The target was putative pterin-4-alpha-carbinolamine dehydratase, from bacteria.

Target sequence: MELISFHNIQNFLIELPGWKFENKCLVKEFKFNDYMAGITFVNRLAEQAEGENHHPDLEIGWCRVLVSCTSHDLGGVTDKDVMLAKIAEELF

Starting minibinder sequence: GAEEVLERFEEFFREVERGDLEASPEAIFEFLSEAQFMAVFGGAPIEFLDRYVALQYRLRKAAERGASVERLLELAREIEELVREEVEEERRR

The two are predicted to dock like this:
């Protein structure tokens, strides 16, 4: 698995509304109508991540979840990170 | 869509059968990740993706427990069957 170039990341971002590439991470804050909807989203995303053996960083606030995808071992965004971001969109 | 993913599975197994690809646990994992990426960006429904990762997890746990490559390939065949089912579902839509 290799790092994705900045140009190719921008192409993927076209399909990922609201996602940003910041500090070598794909990042999006998801907002929810109630707190438990956010927790359910986190649990669903975590199951996908565990199956893939590739995990995002998650920050859980009041009816908000910040998802950060990066490959820490490579110091940047890979195909697995882009895939997680897309899955998060499908779950939301 | 799912037809492209299925074709990739068929190609993978042909490569293994011909000896063009040495099937190691790592090679199987990398292939499954590639096929998964194709499914995700090919618009596979979340229900399919849930089943995909569940089998993917079972395969990884079997490898950690020392399962033979032959057993891992059998599990990969189960994922191929899941993809075949999705091809049929897409055709009915």
């Amino acid at each position: 698995m290799e790092l994705i170039s900045f140009h190719n990341i921008q192409n993927f971002l076209i399909e990922l509304p609201g996602w940003k590439f910041e500090n070598k991470c794909l990042v999006k804050e998801f907002k929810f109508n109630d707190y438990m909807a956010g927790i359910t989203f986190v649990n669903r995303l975590a199951e996908q991540a565990e199956g893939e053996n590739h995990h995002p960083d998650l920050e859980i606030g009041w009816c908000r979840v910040l998802v950060s995808c990066t490959s820490h071992d490579l110091g940047g965004v890979t195909d697995k990170d882009v895939m997680l971001a897309k899955i998060a969109e499908e779950l939301f | 869509g799912a037809e492209e993913v299925l074709e990739r599975f068929e190609e993978f197994f042909r490569e293994v059968e011909r000896g063009d690809l040495e099937a190691s646990p790592e090679a199987i994992f990398e292939f499954l990740s590639e096929a998964q990426f194709m499914a995700v960006f090919g618009g596979a429904p979340i229900e399919f993706l849930d089943r995909y990762v569940a089998l993917q997890y079972r395969l990884r746990k079997a490898a950690e427990r020392g399962a033979s490559v032959e057993r891992l390939l059998e599990l990969a065949r189960e994922i191929e069957e899941l993809v075949r089912e999705e091809v049929e579902e897409e055709r009915r839509r």

Every structure and outcome here reflects how a prediction model saw the interface; none was measured in an experiment.

Candidate 1 carried V53->A in helix 3 of the binder, where the valine had rested against target Q48. The predicted effect was negative, and the starting design remained the parent. A53 still touched Q48, so the contacts did not explain the drop. The smaller side chain may have fitted less snugly among this parent's surrounding residues.

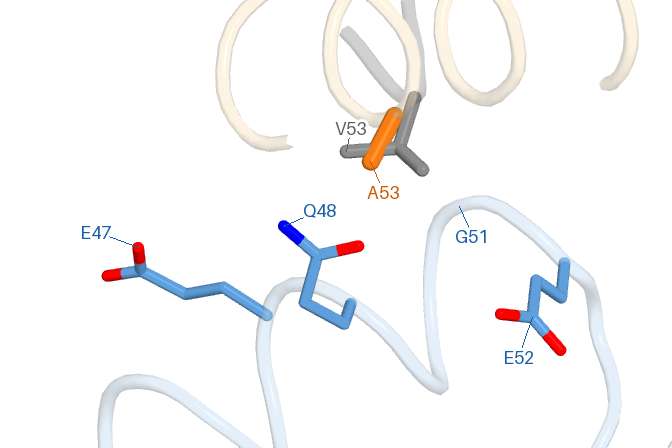
Binder edit V53->A near target E47, Q48, G51 and E52, with the old side chain in gray, the new one in orange and target residues in blue. Only one of the repeated predictions is pictured each time, with dashes for its possible hydrogen bonds; the text goes by what most predictions agree on, which may be fewer bonds.

Candidate 2 made the edit F37->H in helix 2. The phenylalanine had lain against target F12, D79 and M83. The predicted effect was strongly negative, and the edit was dropped. The binder could no longer be placed on the target with confidence. Histidine is smaller and more polar than phenylalanine, and probably made a poor partner for the nonpolar side chains of F12 and M83.

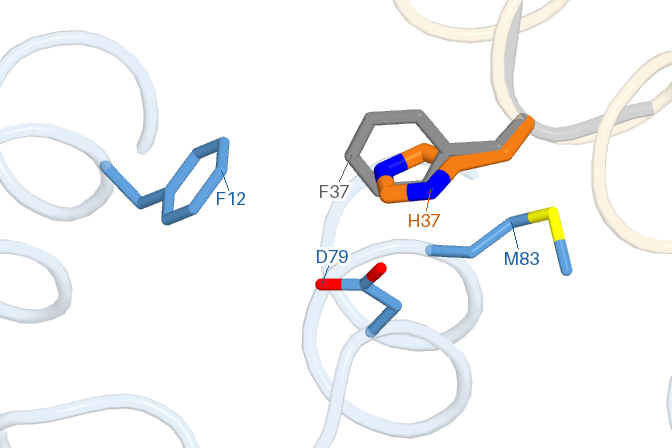
Binder edit F37->H, overlaid on the parent's pose, with target F12, D79 and M83.

One turn along helix 2, binder F41 had contacted target F12, V82 and K86, and candidate 3 tested F41->V. This had a strongly negative predicted effect, so F41 stayed. No reliable binding arrangement emerged. Valine kept the position hydrophobic, which suggested that the reach and broad face of the ring mattered as well.

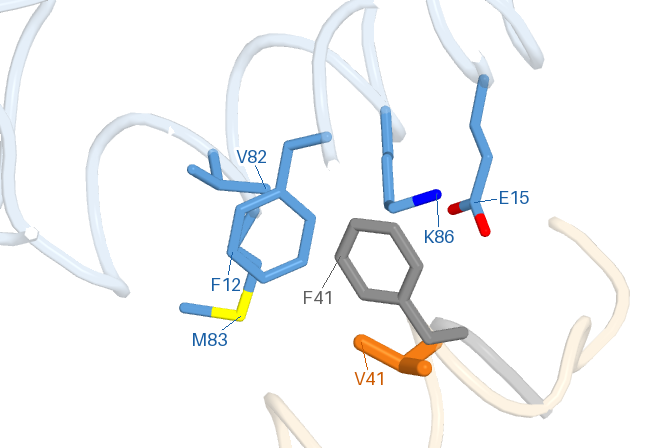
Binder edit F41->V among target F12, E15, V82, M83 and K86.

In candidate 4 the edit was S33->T, at a helix 2 serine that had only grazed target K80 and M83. The predicted effect was negative, and the parent was kept. T33 made fuller contact with K80, a gain that did not account for the result. One possibility was that threonine, branched close to the backbone, sat less comfortably in this part of the helix.

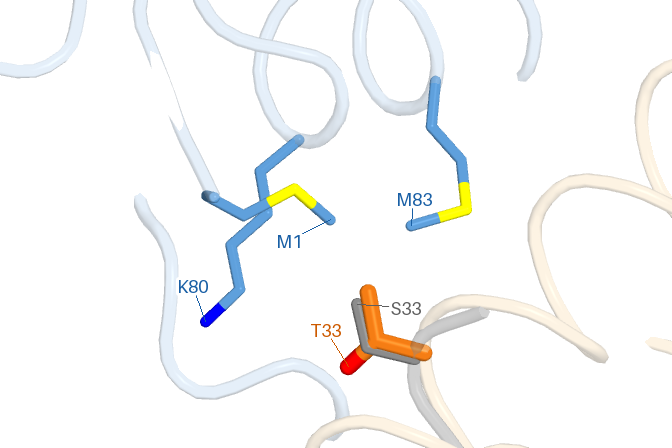
Binder edit S33->T beside target M1, K80 and M83.

Candidate 5 introduced D50->M in helix 3. The binder's aspartate had formed a salt bridge with target R44 and a hydrogen bond to target Q48. The effect was predicted to be strongly negative, and D50 was retained. The modelled complex was too uncertain to assign contacts. Methionine has no charge and is a poor hydrogen-bond partner, so it likely could replace neither interaction.

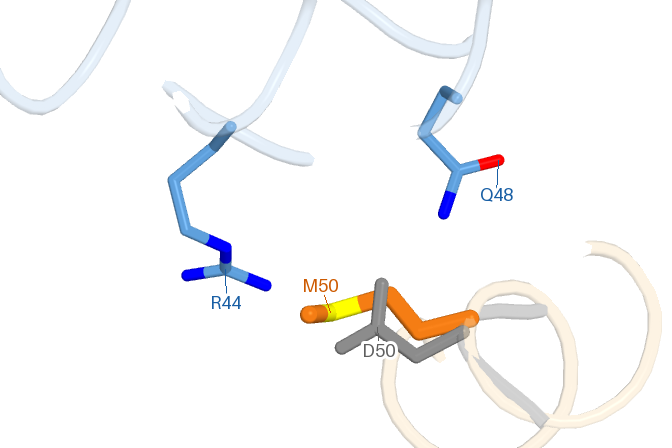
Binder edit D50->M, overlaid on the parent's pose, with target R44 and Q48.

R60->L, also in helix 3, defined candidate 6. The arginine had hydrogen-bonded to the backbone of target E50 and G51, formed a salt bridge with E50 and leaned on target N53. Its replacement had a strongly negative predicted effect and was discarded. The binder had no dependable placement. Leucine is shorter and its side chain donates no hydrogen bonds, which presumably left the target's backbone oxygens and acidic side chain without a partner.

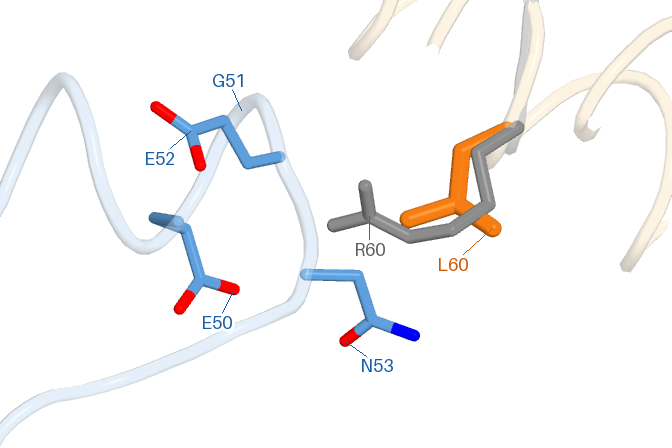
Binder edit R60->L, overlaid on the parent's pose, with target E50, G51, E52 and N53.

Candidate 7 carried Y57->H, at a helix 3 tyrosine that had packed against target E50. The predicted effect was strongly negative, leaving the parent in place. New contacts could not be read with any confidence. The larger tyrosine ring may have covered the target surface in a way histidine could not, although its modest contact hardly explained so large a loss.

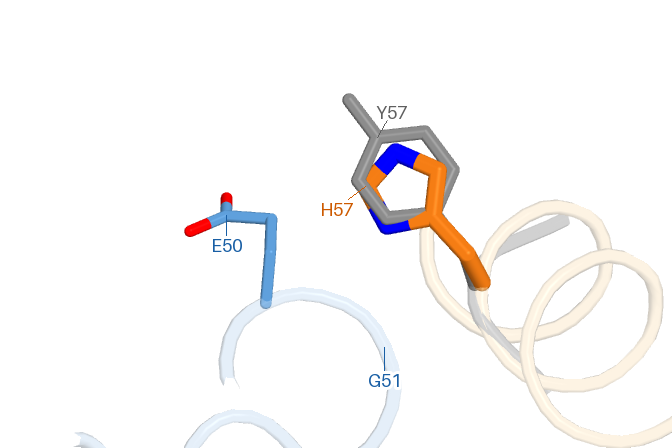
Binder edit Y57->H next to target E50 and G51.

Candidate 8 tested V40->A in helix 2, where the valine had nestled among target M83, K86 and I87. Here the predicted effect was strongly negative, and the valine stayed. The prediction did not settle on a bound arrangement. Alanine was probably too small to fill the space between M83, I87 and the hydrocarbon stem of K86.

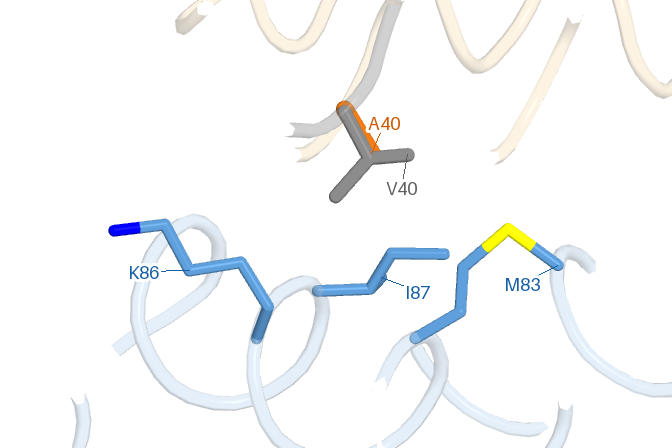
Binder edit V40->A, overlaid on the parent's pose, with target M83, K86 and I87.

Binder L49, in helix 3, had only brushed target Q48, and candidate 9 made the edit L49->Q. The predicted effect was negative, so it was not carried forward. Q49 remained at the fringe of Q48, while farther along the helix binder R60 lost its salt bridge with target E50. The polar replacement may have shifted how helix 3 sat, but the lost bridge was not shown to be the cause.

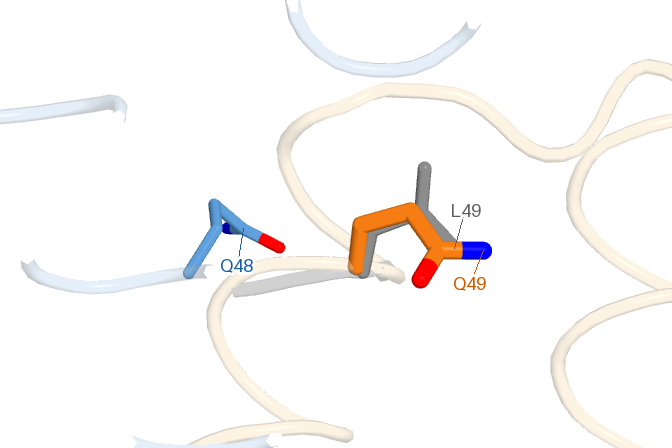
Binder edit L49->Q near target Q48.

Candidate 10 introduced Q36->R in helix 2. The glutamine had lain against target E52 and M83. The predicted effect was positive, and this candidate became the parent. R36 kept the M83 contact, formed a salt bridge with E52 and hydrogen-bonded to both the side chain and backbone of target Q48. Binder S33 and Q56 also gained hydrogen bonds to E52. A long, positively charged side chain appeared to complement the target's glutamate and organize a polar network spanning both binder helices.

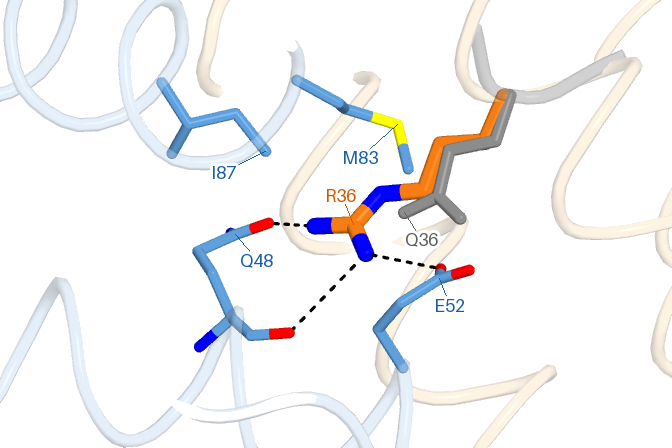
Binder edit Q36->R among target Q48, E52, M83 and I87.

Built on that parent, candidate 11 added Q56->T in helix 3, where the glutamine had hydrogen-bonded to target E52. The predicted effect was strongly negative, and Q56 was kept. T56 bonded to the backbone of target G51 instead. Threonine was likely too short to reach E52, and the substitute bond apparently did not make up for leaving that network.

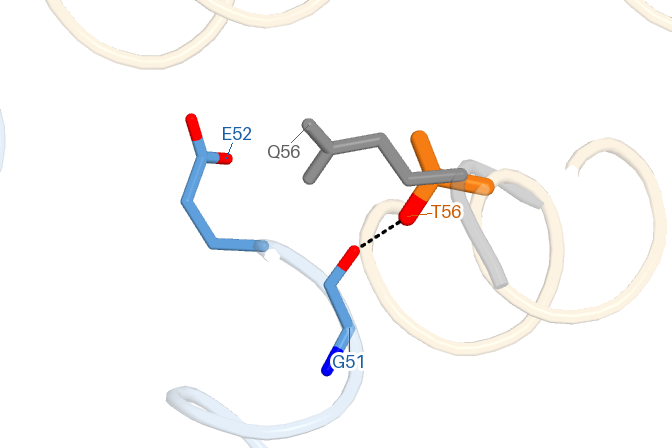
Binder edit Q56->T beside target G51 and E52.

In candidate 12 the edit was R60->Y. In the parent, this arginine had held target E50 through a salt bridge and a hydrogen bond to its backbone, and had touched target N53. A strongly negative predicted effect ruled the edit out. The binder's position on the target became uncertain. A rigid, neutral ring probably could not reproduce the way arginine presented hydrogen-bond donors to E50.

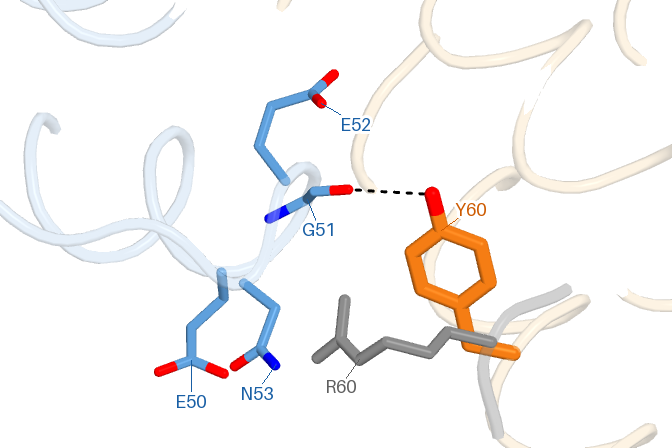
Binder edit R60->Y with target E50, G51, E52 and N53.

Candidate 13 carried S33->D, at the serine that by now hydrogen-bonded to target E52. The predicted effect was strongly negative, and the serine remained. No trustworthy complex was obtained. Aspartate would have replaced a hydrogen-bond donor with a negative charge beside the glutamate, making repulsion a likely cause. Together with the threonine result, this pointed to a preference for a small, neutral side chain.

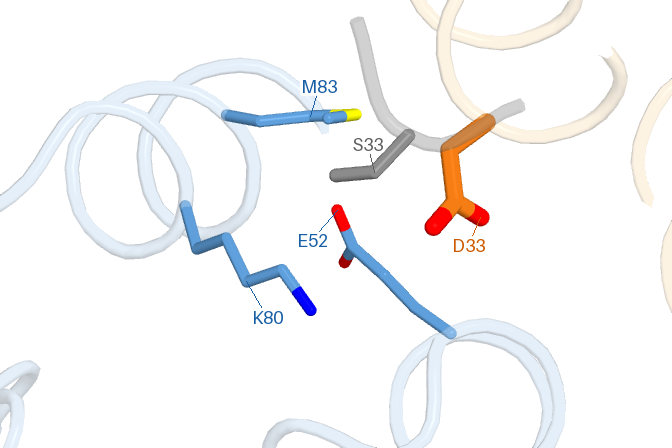
Binder edit S33->D near target E52, K80 and M83.

Candidate 14 repeated V40->A, this time on the parent containing R36. The valine had still been seated against target M83, K86 and I87. Again the predicted effect was strongly negative, and the edit was set aside. As before, the binder found no convincing placement. The added polar bonds around target E52 seemed unable to compensate for a gap in the hydrophobic packing.

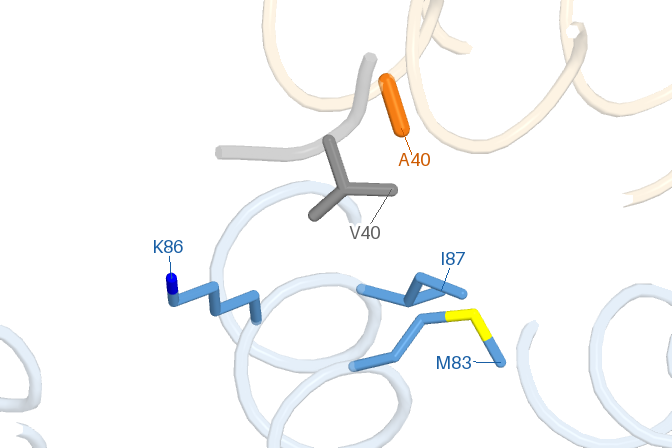
Binder edit V40->A facing target M83, K86 and I87.

Candidate 15 tested R60->S, replacing the arginine that had engaged the backbone and charge of target E50 and rested on target N53. The effect was predicted to be strongly negative, so the parent stood. The model was too unsure of the interface to give contacts. Serine can donate a hydrogen bond, but it was presumably far too short to do so across this gap.

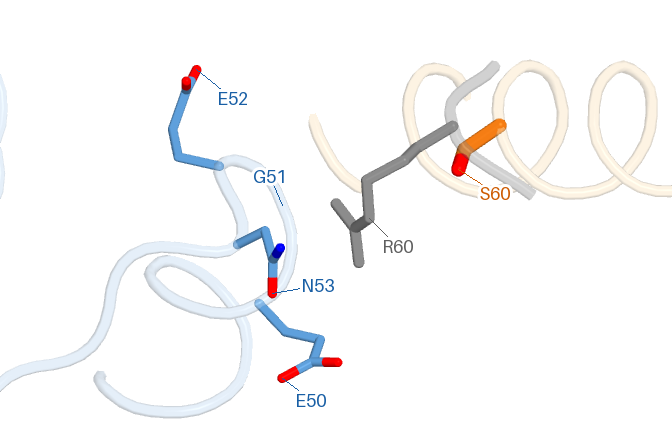
Binder edit R60->S with target E50, G51, E52 and N53.

Candidate 16 repeated V53->A on the parent containing R36, in which the valine had touched target Q48 and G51. This time the predicted effect was positive, and the new parent carried both R36 and A53. The alanine kept contact with Q48 but not G51. Binder R36 now packed against target E52 and binder Q56 against G51, while binder Y57 lost its contact with G51. Less bulk at position 53 may have let R36 and Q56 settle closer to the target. The starting design had lacked their polar network, which could explain why the same edit was unfavorable there.

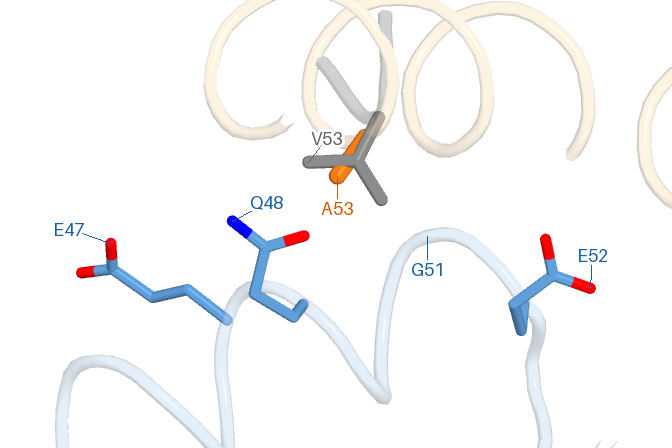
Binder edit V53->A near target E47, Q48, G51 and E52.

Candidate 17 applied R60->Y to the updated parent. Here the arginine had hydrogen-bonded to the backbone of target E50 and G51, paired with the charge of E50 and contacted target N53. The predicted effect was negative, and R60 was retained. The loss was milder than on the earlier parent, and the binder kept a defined position, with Y60 against N53 but without the polar bonds. The rest of this interface may have been better able to absorb their removal.

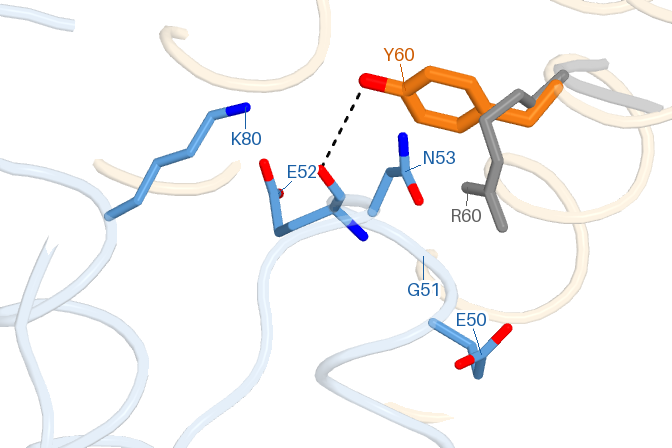
Binder edit R60->Y among target E50, G51, E52, N53 and K80.

Candidate 18 combined R36->K/V87->A. Binder R36 had hydrogen-bonded to the side chain and backbone of target Q48, formed a salt bridge with target E52 and packed against E52 and M83. Binder V87, in helix 4, had made no consistent contact with the target. The predicted effect of the pair was positive, and both edits were kept. K36 preserved the salt bridge, the bond to the Q48 side chain and the M83 contact, but gave up the backbone bond and the packing against E52. A87 had no consistent target contact either. Elsewhere, the backbone of binder L49 gained a hydrogen bond to Q48, and binder R60 lost its salt bridge with target E50. Lysine may have supplied the charge while freeing Q48 to reach helix 3, or alanine may have benefited helix 4. Neither edit was tested alone, so neither could be given the credit.

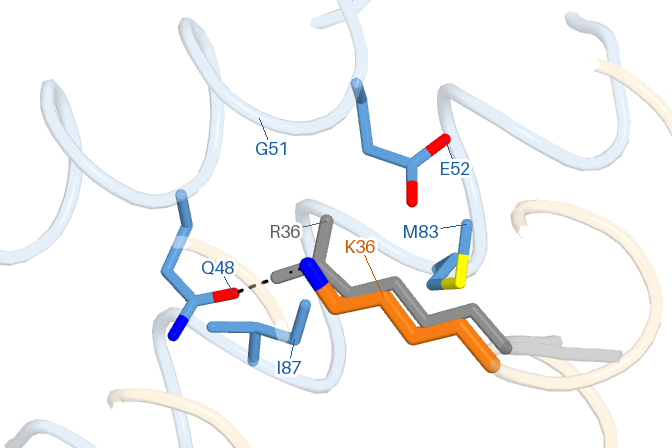
Binder edit R36->K with target Q48, G51, E52, M83 and I87.

Candidate 18 was the best design overall. It differed from the start by Q36->K/V53->A/V87->A, the combined predicted effect was strongly positive, and its interface was modelled with confidence.

Final minibinder sequence: GAEEVLERFEEFFREVERGDLEASPEAIFEFLSEAKFMAVFGGAPIEFLDRYAALQYRLRKAAERGASVERLLELAREIEELVREEAEEERRR

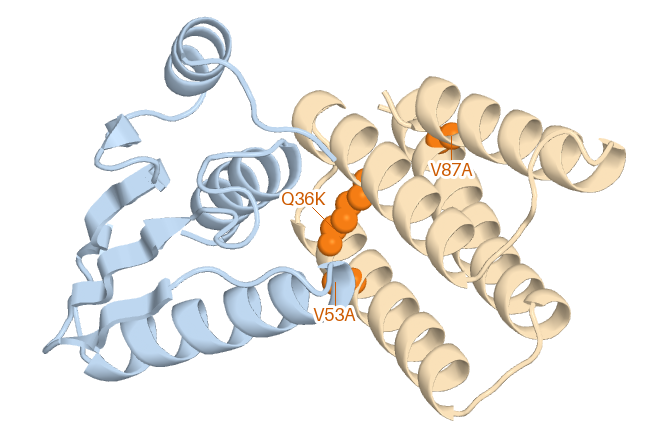
The whole final complex, with the target in pale blue, the binder in pale orange and the side chains that differ from the start as orange spheres.

Against this target, the predictions favored a hydrophobic patch on binder helix 2, with F37, V40 and F41 covering target F12, V82, M83, I87 and the stem of K86. Large nonpolar rings suited positions 37 and 41, and position 40 needed more bulk than alanine on both parents tested. Binder I46 touched target L91 nearby, but was never varied.

Beside that patch, the predictions favored polar partners for target E52 and Q48. A positive side chain at binder position 36, arginine or lysine, reached both, while a small neutral S33 and a long Q56 donated hydrogen bonds to E52. Alanine was preferred to valine at position 53 only once that network was present, so an edit rejected on one parent could be worth retesting after its neighbors changed.

Along helix 3, the favored residues were an acidic D50 facing target R44 and Q48, leucine over glutamine at 49, tyrosine over histidine at 57, and arginine at 60. R60 lost its salt bridge in the best design but kept its bond to the backbone of target E50, suggesting that its reach and hydrogen-bond donors mattered more than that charge pair. The edits to avoid, by these predictions, were those that shrank the hydrophobic patch or made it polar, put an acid or a branched side chain at 33, shortened Q56, removed the acid at 50 or replaced R60.